# Mutations in a nanobody designed against BPS1

The target was Protein BPS1, chloroplastic (BPS1), from Arabidopsis thaliana.

Target sequence: ASSISKLVPKEKSDILTVSWMKQAMESLCETHNGIKTLITDLELPVSDWEDKWVDVYLDISVKLLDLCNAFSSELTRLNQGHLLLQFALHNLEANSPQNLSKAQSSLDSWKQHIVSKNPRIENCRAILSSLVQTLNLPKVKNSAKGKVLMRALYGVKVKTLYISGVFAAAFSGSSQNLMYLTVSNELPWAQSFMEVQNTMNAEIKNIFLSDGLTVLKELEAVASGVKKLYPAIQQGSIDPISLQPLKDSVTELSNGIDLVSKEVDCFFKILLSGRDTLLENLRSMGASTLQATSPKKAAGKNYRGF

Starting nanobody, numbered sequentially rather than by an antibody scheme: EVQLVESGGGLVQPGGSLRLSCAASGFTFSSYYMHWVRQAPGKGLEWVATIKQDGSEKDYVASVKGRFTISRDNAKKSLYLQMNSLRAEDTAVYYCARGPDEANDFDKRGQGTLVTVSS

Predicted complex (target, then binder):
Amino acid sequence: ASSISKLVPKEKSDILTVSWMKQAMESLCETHNGIKTLITDLELPVSDWEDKWVDVYLDISVKLLDLCNAFSSELTRLNQGHLLLQFALHNLEANSPQNLSKAQSSLDSWKQHIVSKNPRIENCRAILSSLVQTLNLPKVKNSAKGKVLMRALYGVKVKTLYISGVFAAAFSGSSQNLMYLTVSNELPWAQSFMEVQNTMNAEIKNIFLSDGLTVLKELEAVASGVKKLYPAIQQGSIDPISLQPLKDSVTELSNGIDLVSKEVDCFFKILLSGRDTLLENLRSMGASTLQATSPKKAAGKNYRGF
Amino acid sequence: EVQLVESGGGLVQPGGSLRLSCAASGFTFSSYYMHWVRQAPGKGLEWVATIKQDGSEKDYVASVKGRFTISRDNAKKSLYLQMNSLRAEDTAVYYCARGPDEANDFDKRGQGTLVTVSS
């Protein structure tokens, strides 16, 4: 419950920043690492447990891996655009007519590059819609541990879906991917989540109403700096001191993209590891069940799994 | 099919030297500006050097100027990067990249070769 409130930045203007995206992905890594640890420590699944949570986890993890690949693809694309900015800045510093012409060409290419659509990001809506269609809190009748686990997985799914929707919206530049989740009222954190979602969605919509080139703050800062330089490039004279704000913006963007990419890769690895652990446990449970058909083990709780 | 294959990377001590090569195929090599770009662990791509079609113009990022030399052999369809006085911060995967005419557009890139500068 408290982890969802950590998503709200101190400053509402910090929503849809690359820095916030890094923090949000860190939060997902922590949350999913907790599920991975739970799978390991409880030796899940146990033989007499409700099978629904296994299906839920396996379905979620595959689709989340696909989302991670889409996000990594977009971060790679933005990183390729960064080469154009570096080349442009190098030529702006050289400041000859030939160099200014090269810089303008590179900046024009960069602007075209950042507004391009990424097919993998465009496909995220289908993935997210599929995850929303299976968002439910199944009833677990015969296990207090099963009930607690299913409620935990549901909360993890809700948090992950919301953050992934914000990422997809930010990368696509379209509010169509923004999530409006309805969660079960019987959960103690449901009201808090709805308040966080409403607050964040309202601010995100305000950002989409702005008339900037992009909705990502650090990227828009670079775009604004580039726009301010065009008159000086046309006049053929660049003051080297006037380049420093753009250099700072480009460095900040590059560092932010690197950090988000690292967290997305971390998240991918956590999802893959948790999935592999569960599948290994299922294989071991199957082998153990076939080998050791003890009535005691078949009938009772088994914290050691095989 | 356009192919760029980098080689010559390896482990080297600070102050040492390496020569990277890039074999090009599937396009008219002499018609393109060629570039070296690099990616340090956990970092984004960084432009390193550019060479004109005929080799007459060369340009370098400030951090490598005076230490690295880009060259090309159009008859062999090969691009080279001589790296001298290597520093730890030069550790990266190095990529060969193709660009159109005077273009600053990097439309094709090889698989890369790892350079590690470490004691």

All structures and effects on binding reported here were computed, not measured.

## Step 1: F106I

Binder F106, in the CDR3 loop, rested against L83, L84 and F87 on a target helix. The F106I variant showed essentially unchanged predicted binding. The isoleucine only grazed target L83, while binder E102 gained a contact with target K102. The phenyl ring therefore seemed dispensable in this background, although the new contact may have offset some lost packing. The starting design was retained.

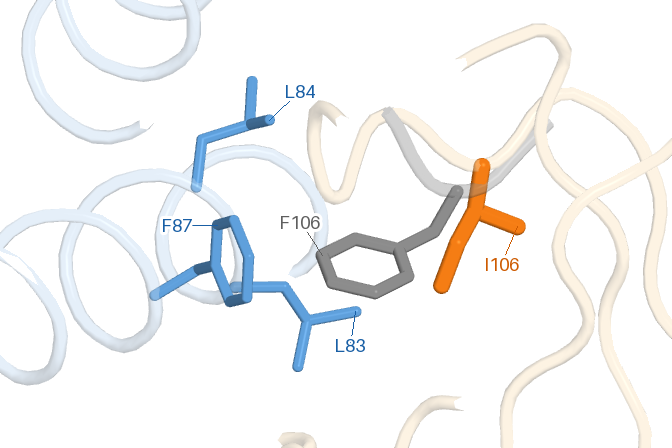
F106I beside target L83, L84 and F87, with the old side chain in gray, the new one in orange and target residues in blue. Here and below, any dashes link polar atoms that lie close in one sampled model; only those that persist from model to model count as bonds in the text.

## Step 2: N104H

Binder N104, also in CDR3, lay against target F87. The N104H variant was predicted to bind about as well as the starting design. The histidine lay instead against target S105 and S109, with a backbone hydrogen bond to S109. Further backbone hydrogen bonds joined binder A103 to target S109 and binder G42 to target K262. The rearrangement apparently exchanged one set of interactions for another of similar value, and the mutation was not kept.

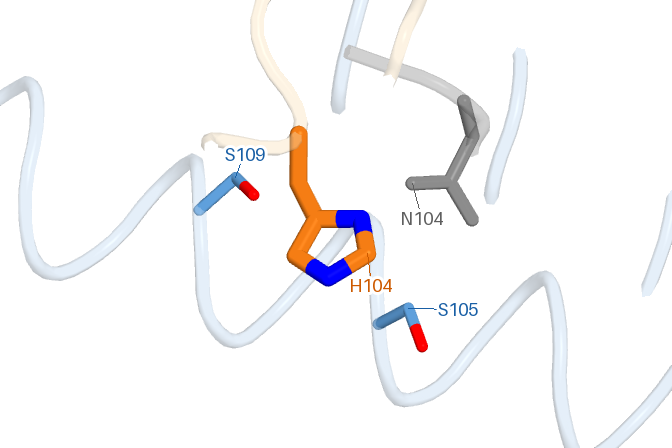
N104H with target S105 and S109, the old binder superimposed on the new pose.

## Step 3: N104D

N104D replaced the amide next to target F87 with a carboxylate of similar size. When binding to the target was modelled, the result was a loss relative to the starting design. The variant could not be placed reliably on the target, so its contacts offered no explanation. One possibility was the cost of stripping water from a negative charge beside a hydrophobic surface. N104 was retained.

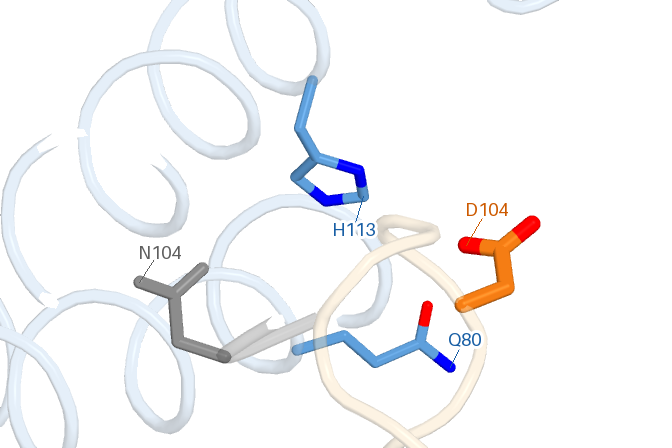
N104D with target Q80 and H113, the old binder superimposed on the new pose.

## Step 4: N104G

N104G removed the binder side chain that had touched target F87. Computed affinity increased slightly relative to the starting design. The glycine made only glancing contact with target L84 and S106, so added packing was an unlikely cause. Glycine can adopt backbone angles that strain other residues, which may have let the loop settle more comfortably. This variant became the best design so far.

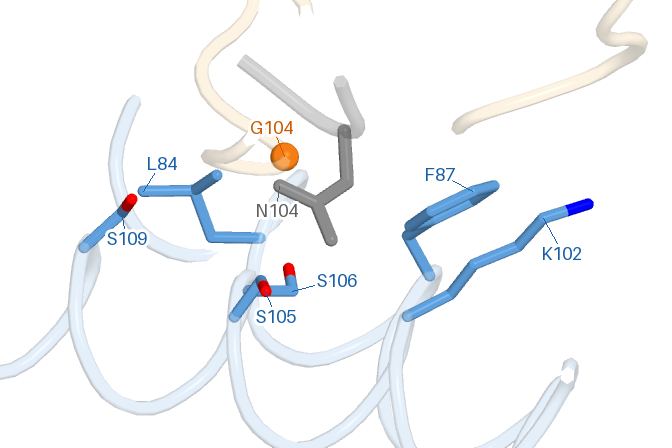
N104G among target L84, F87, K102, S105, S106 and S109.

## Step 5: D59N

Binder D59, in CDR2, lay against target H90 and formed a hydrogen bond with it. The binder bearing D59N was predicted to hold the target far less well than the best design so far. No dependable model of the complex emerged. Asparagine preserves the size of aspartate and can still form hydrogen bonds, so the loss suggested that the charged carboxylate, a stronger acceptor for a histidine ring, was what mattered. The mutation was discarded.

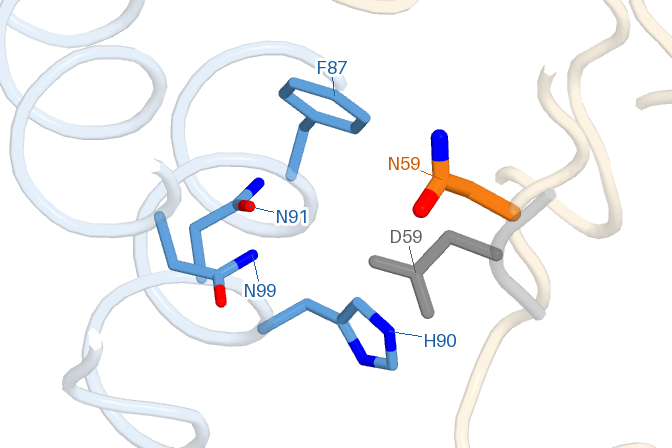
D59N near target F87, H90, N91 and N99.

## Step 6: F106W

F106W enlarged the binder's aromatic side chain facing target L83, L84 and F87. The variant showed much poorer predicted binding than the best design so far. Its position on the target was uncertain, leaving no contacts to interpret. Because the smaller isoleucine had been tolerated, albeit before N104G, the indole may have exceeded the space available. F106 was retained.

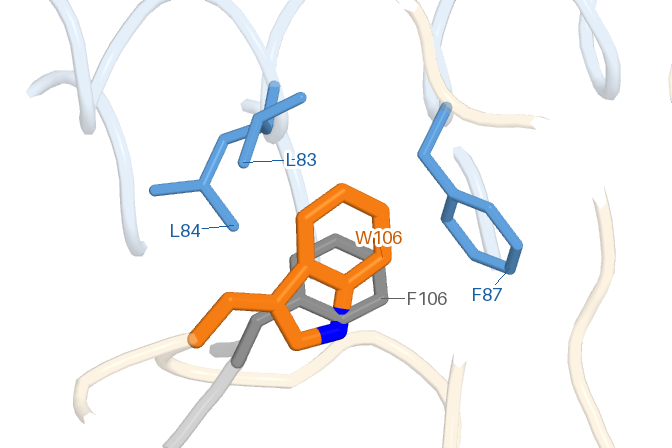
F106W beside target L83, L84 and F87.

## Step 7: D59S

D59S put a short hydroxyl side chain in place of the carboxylate bonded to target H90. This variant was predicted to be a far weaker binder than the best design so far. Its binding geometry could not be assigned with confidence. Serine lacks both the charge and the reach of aspartate, so the result agreed with the inference that polarity alone was insufficient here. D59 was kept.

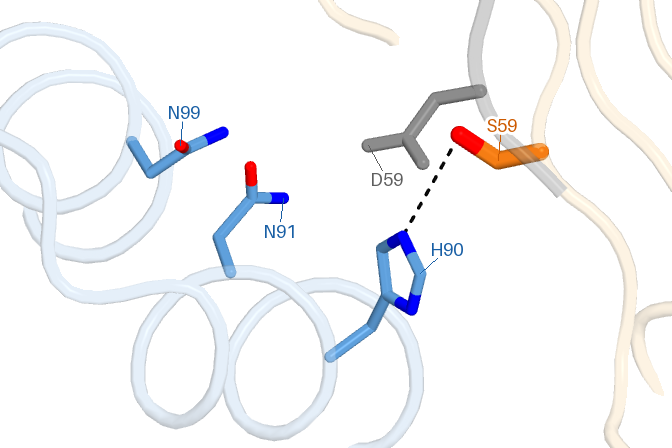
D59S near target H90, N91 and N99.

## Step 8: D105W and K108S

The CDR3 mutations D105W and K108S were made together. Binder D105 had only brushed target L84 and S109, and binder K108 had no persistent target contact. Modelling of the double variant gave a large gain in binding over the best design so far.

W105 spread across target Q80, G81, L84 and H113, whereas S108 still had no steady partner. Binder E102 and A103 came against target F87, and binder F106 gained a backbone hydrogen bond to target Q80 while losing contact with L84. The salt bridge from binder E57 to target K102 was also lost. The broad indole plausibly covered helix surface that aspartate had left exposed, but neither mutation was tested alone, so the gain belonged to the pair. Both were carried forward with N104G.

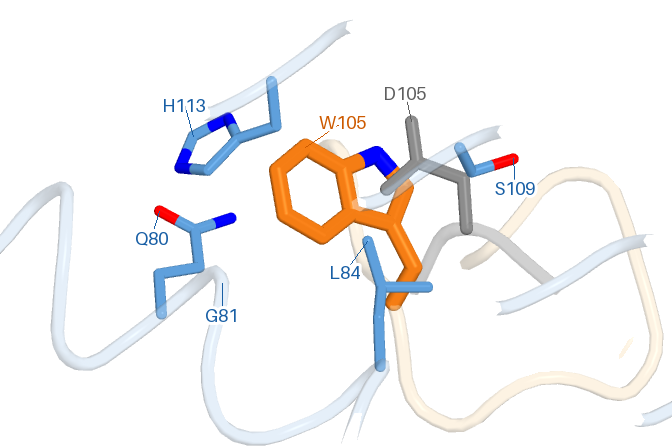
D105W with target Q80, G81, L84, S109 and H113.

## Step 9: W105L

W105L substituted a smaller aliphatic group for the indole covering target Q80, G81, L84 and H113. Predicted affinity decreased relative to the best design so far. The leucine made no lasting target contact, binder F106 lost its packing and backbone hydrogen bond with target Q80, and binder E102 left target F87. The E57 salt bridge returned and binder A103 met target K102 and S105, apparently without making up the difference. With S108 held constant, the comparison suggested that the size and flat face of tryptophan contributed something beyond hydrophobicity. W105 was retained.

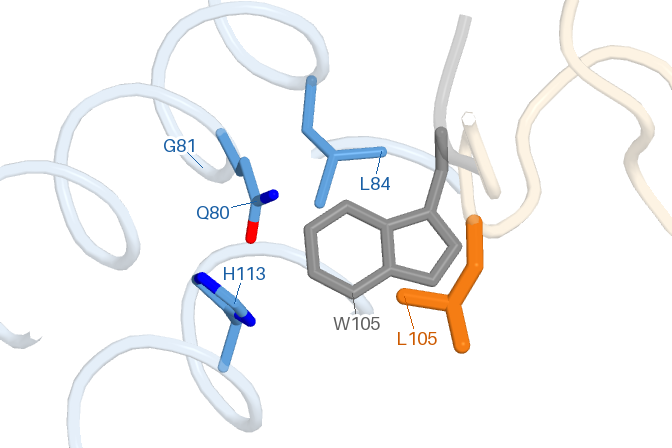
W105L with target Q80, G81, L84 and H113.

## Step 10: A103G

Binder A103, in CDR3, touched target F87. The binder bearing A103G was expected to attach less well than the best design so far. The glycine formed a backbone hydrogen bond to target S106, and the E57 salt bridge reappeared. However, binder W105 lost contact with target H113, binder E102 left target F87, and the binder's framework residue L45 lost its backbone hydrogen bond to target N79. A second glycine beside G104 may have left the loop too flexible to hold its neighbours in place. The mutation was not kept.

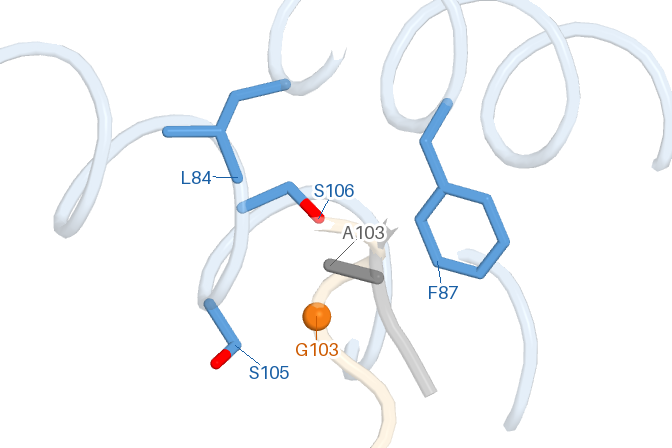
A103G near target L84, F87, S105 and S106.

## Step 11: A103T

A103T replaced the alanine next to target F87 with a small, branched residue carrying a hydroxyl. The variant showed better predicted binding than the best design so far. The threonine nestled against target S105 and S106 and made a backbone hydrogen bond to S106. Binder E57 regained its salt bridge, while binder E102 withdrew from target F87 and K102. Glycine had produced a similar hydrogen bond and salt bridge without a net benefit, so the fit of the threonine side chain against the serines was the likelier explanation. A103T was carried forward.

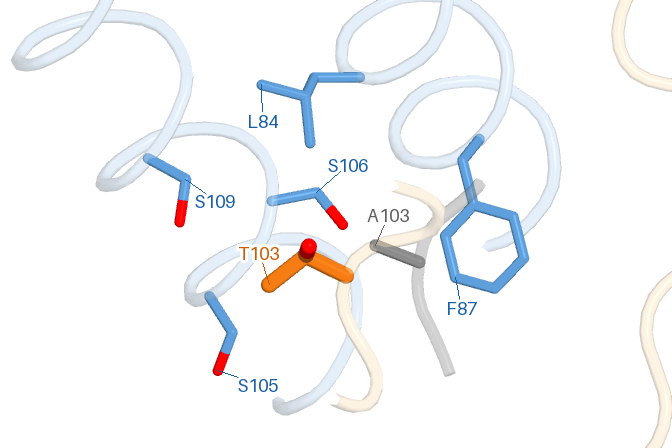
A103T near target L84, F87, S105, S106 and S109.

## Step 12: T103F and W105A

T103F placed an aromatic ring at the binder position facing target S105 and S106, while W105A removed the indole lying on target Q80, L84 and H113. The double variant was computed to be a much weaker binder than the best design so far. No trustworthy arrangement of the complex was obtained. Crowding at position 103 and lost packing at position 105 were both plausible, but their effects could not be separated. Neither mutation was kept.

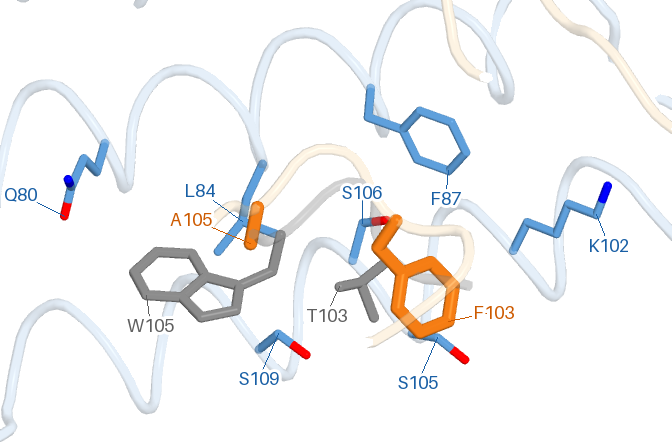
T103F and W105A with target Q80, L84, F87, K102, S105, S106 and S109.

## Step 13: T103I

T103I altered the threonine that contacted target S105 and S106, preserving its branching but replacing its hydroxyl with an ethyl group. For predicted binding, the result was a large loss relative to the best design so far. The isoleucine still touched both serines but lacked the backbone hydrogen bond to S106. The binder also lost the V37 contact with target L83, the E57 salt bridge and the F106 backbone hydrogen bond to target Q80, although its E102 met target K102. A larger, wholly nonpolar group probably suited this polar site poorly and disturbed the wider interface. T103 was retained.

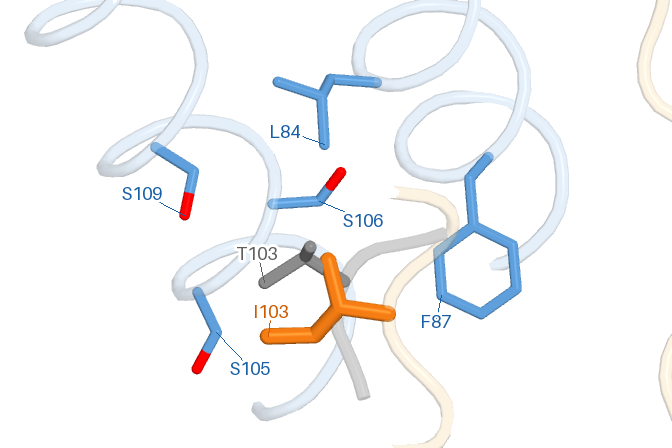
T103I near target L84, F87, S105, S106 and S109.

## Step 14: D59T

D59T exchanged the binder aspartate bonded to target H90 for a neutral, branched residue. Computed affinity fell sharply relative to the best design so far. The threonine had no stable target contact. The binder also lost packing from L45 to target N79 and from W47 to target F87, along with the E57 salt bridge, while its E102 touched target F87 and formed a salt bridge with K102. As with asparagine and serine, removing the carboxylate appeared to release an anchor at H90. The mutation was discarded.

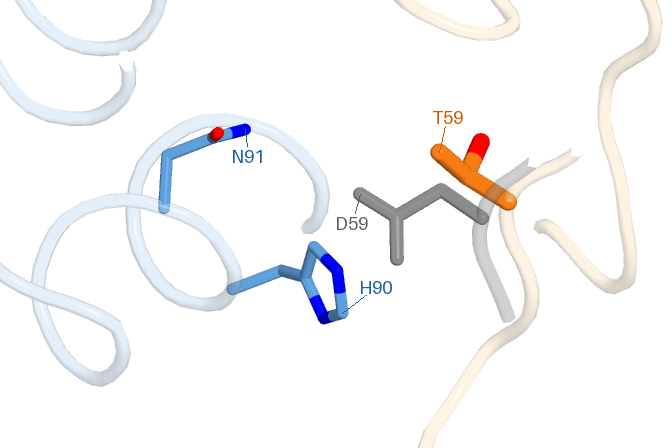
D59T near target H90 and N91.

## Final design: A103T, N104G, D105W and K108S

The highest-ranked design was the variant from step 11. It was predicted to bind far better than the starting nanobody, and its interface was modelled with confidence.

Final sequence: EVQLVESGGGLVQPGGSLRLSCAASGFTFSSYYMHWVRQAPGKGLEWVATIKQDGSEKDYVASVKGRFTISRDNAKKSLYLQMNSLRAEDTAVYYCARGPDETGWFDSRGQGTLVTVSS

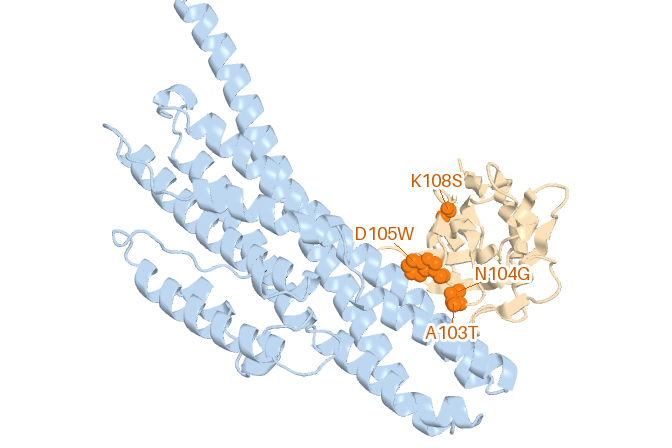
The whole final complex, with the target in pale blue, the binder in pale orange and the side chains that differ from the start as orange spheres.

## What the predictions favored against BPS1

The favored binder engaged the target's helices through both framework and loops. Binder V37 and L45 covered target L83, binder W47 lay on target F87 and H90, and backbone hydrogen bonds linked binder G44 to target D258, L45 to target N79 and Q86, and W47 to target Q86. These framework positions were not varied, so their preferences remained untested.

In CDR2, the predictions strongly favored aspartate at binder position 59, opposite target H90. The nearby salt bridge from binder E57 to target K102 came and went without tracking the outcome. In CDR3, they favored a small, polar threonine at 103 against target S105 and S106, glycine by a slight margin at 104, and a broad tryptophan at 105 across target Q80, L84 and H113. Position 106 suited a moderately sized hydrophobic residue near target L83, with isoleucine matching phenylalanine in the starting background. Binder S108 had no demonstrated role of its own.

The predictions argued against neutral replacements for binder D59, glycine or a larger nonpolar group at 103, a negative charge at 104, a smaller side chain at 105, and the added bulk of tryptophan at 106.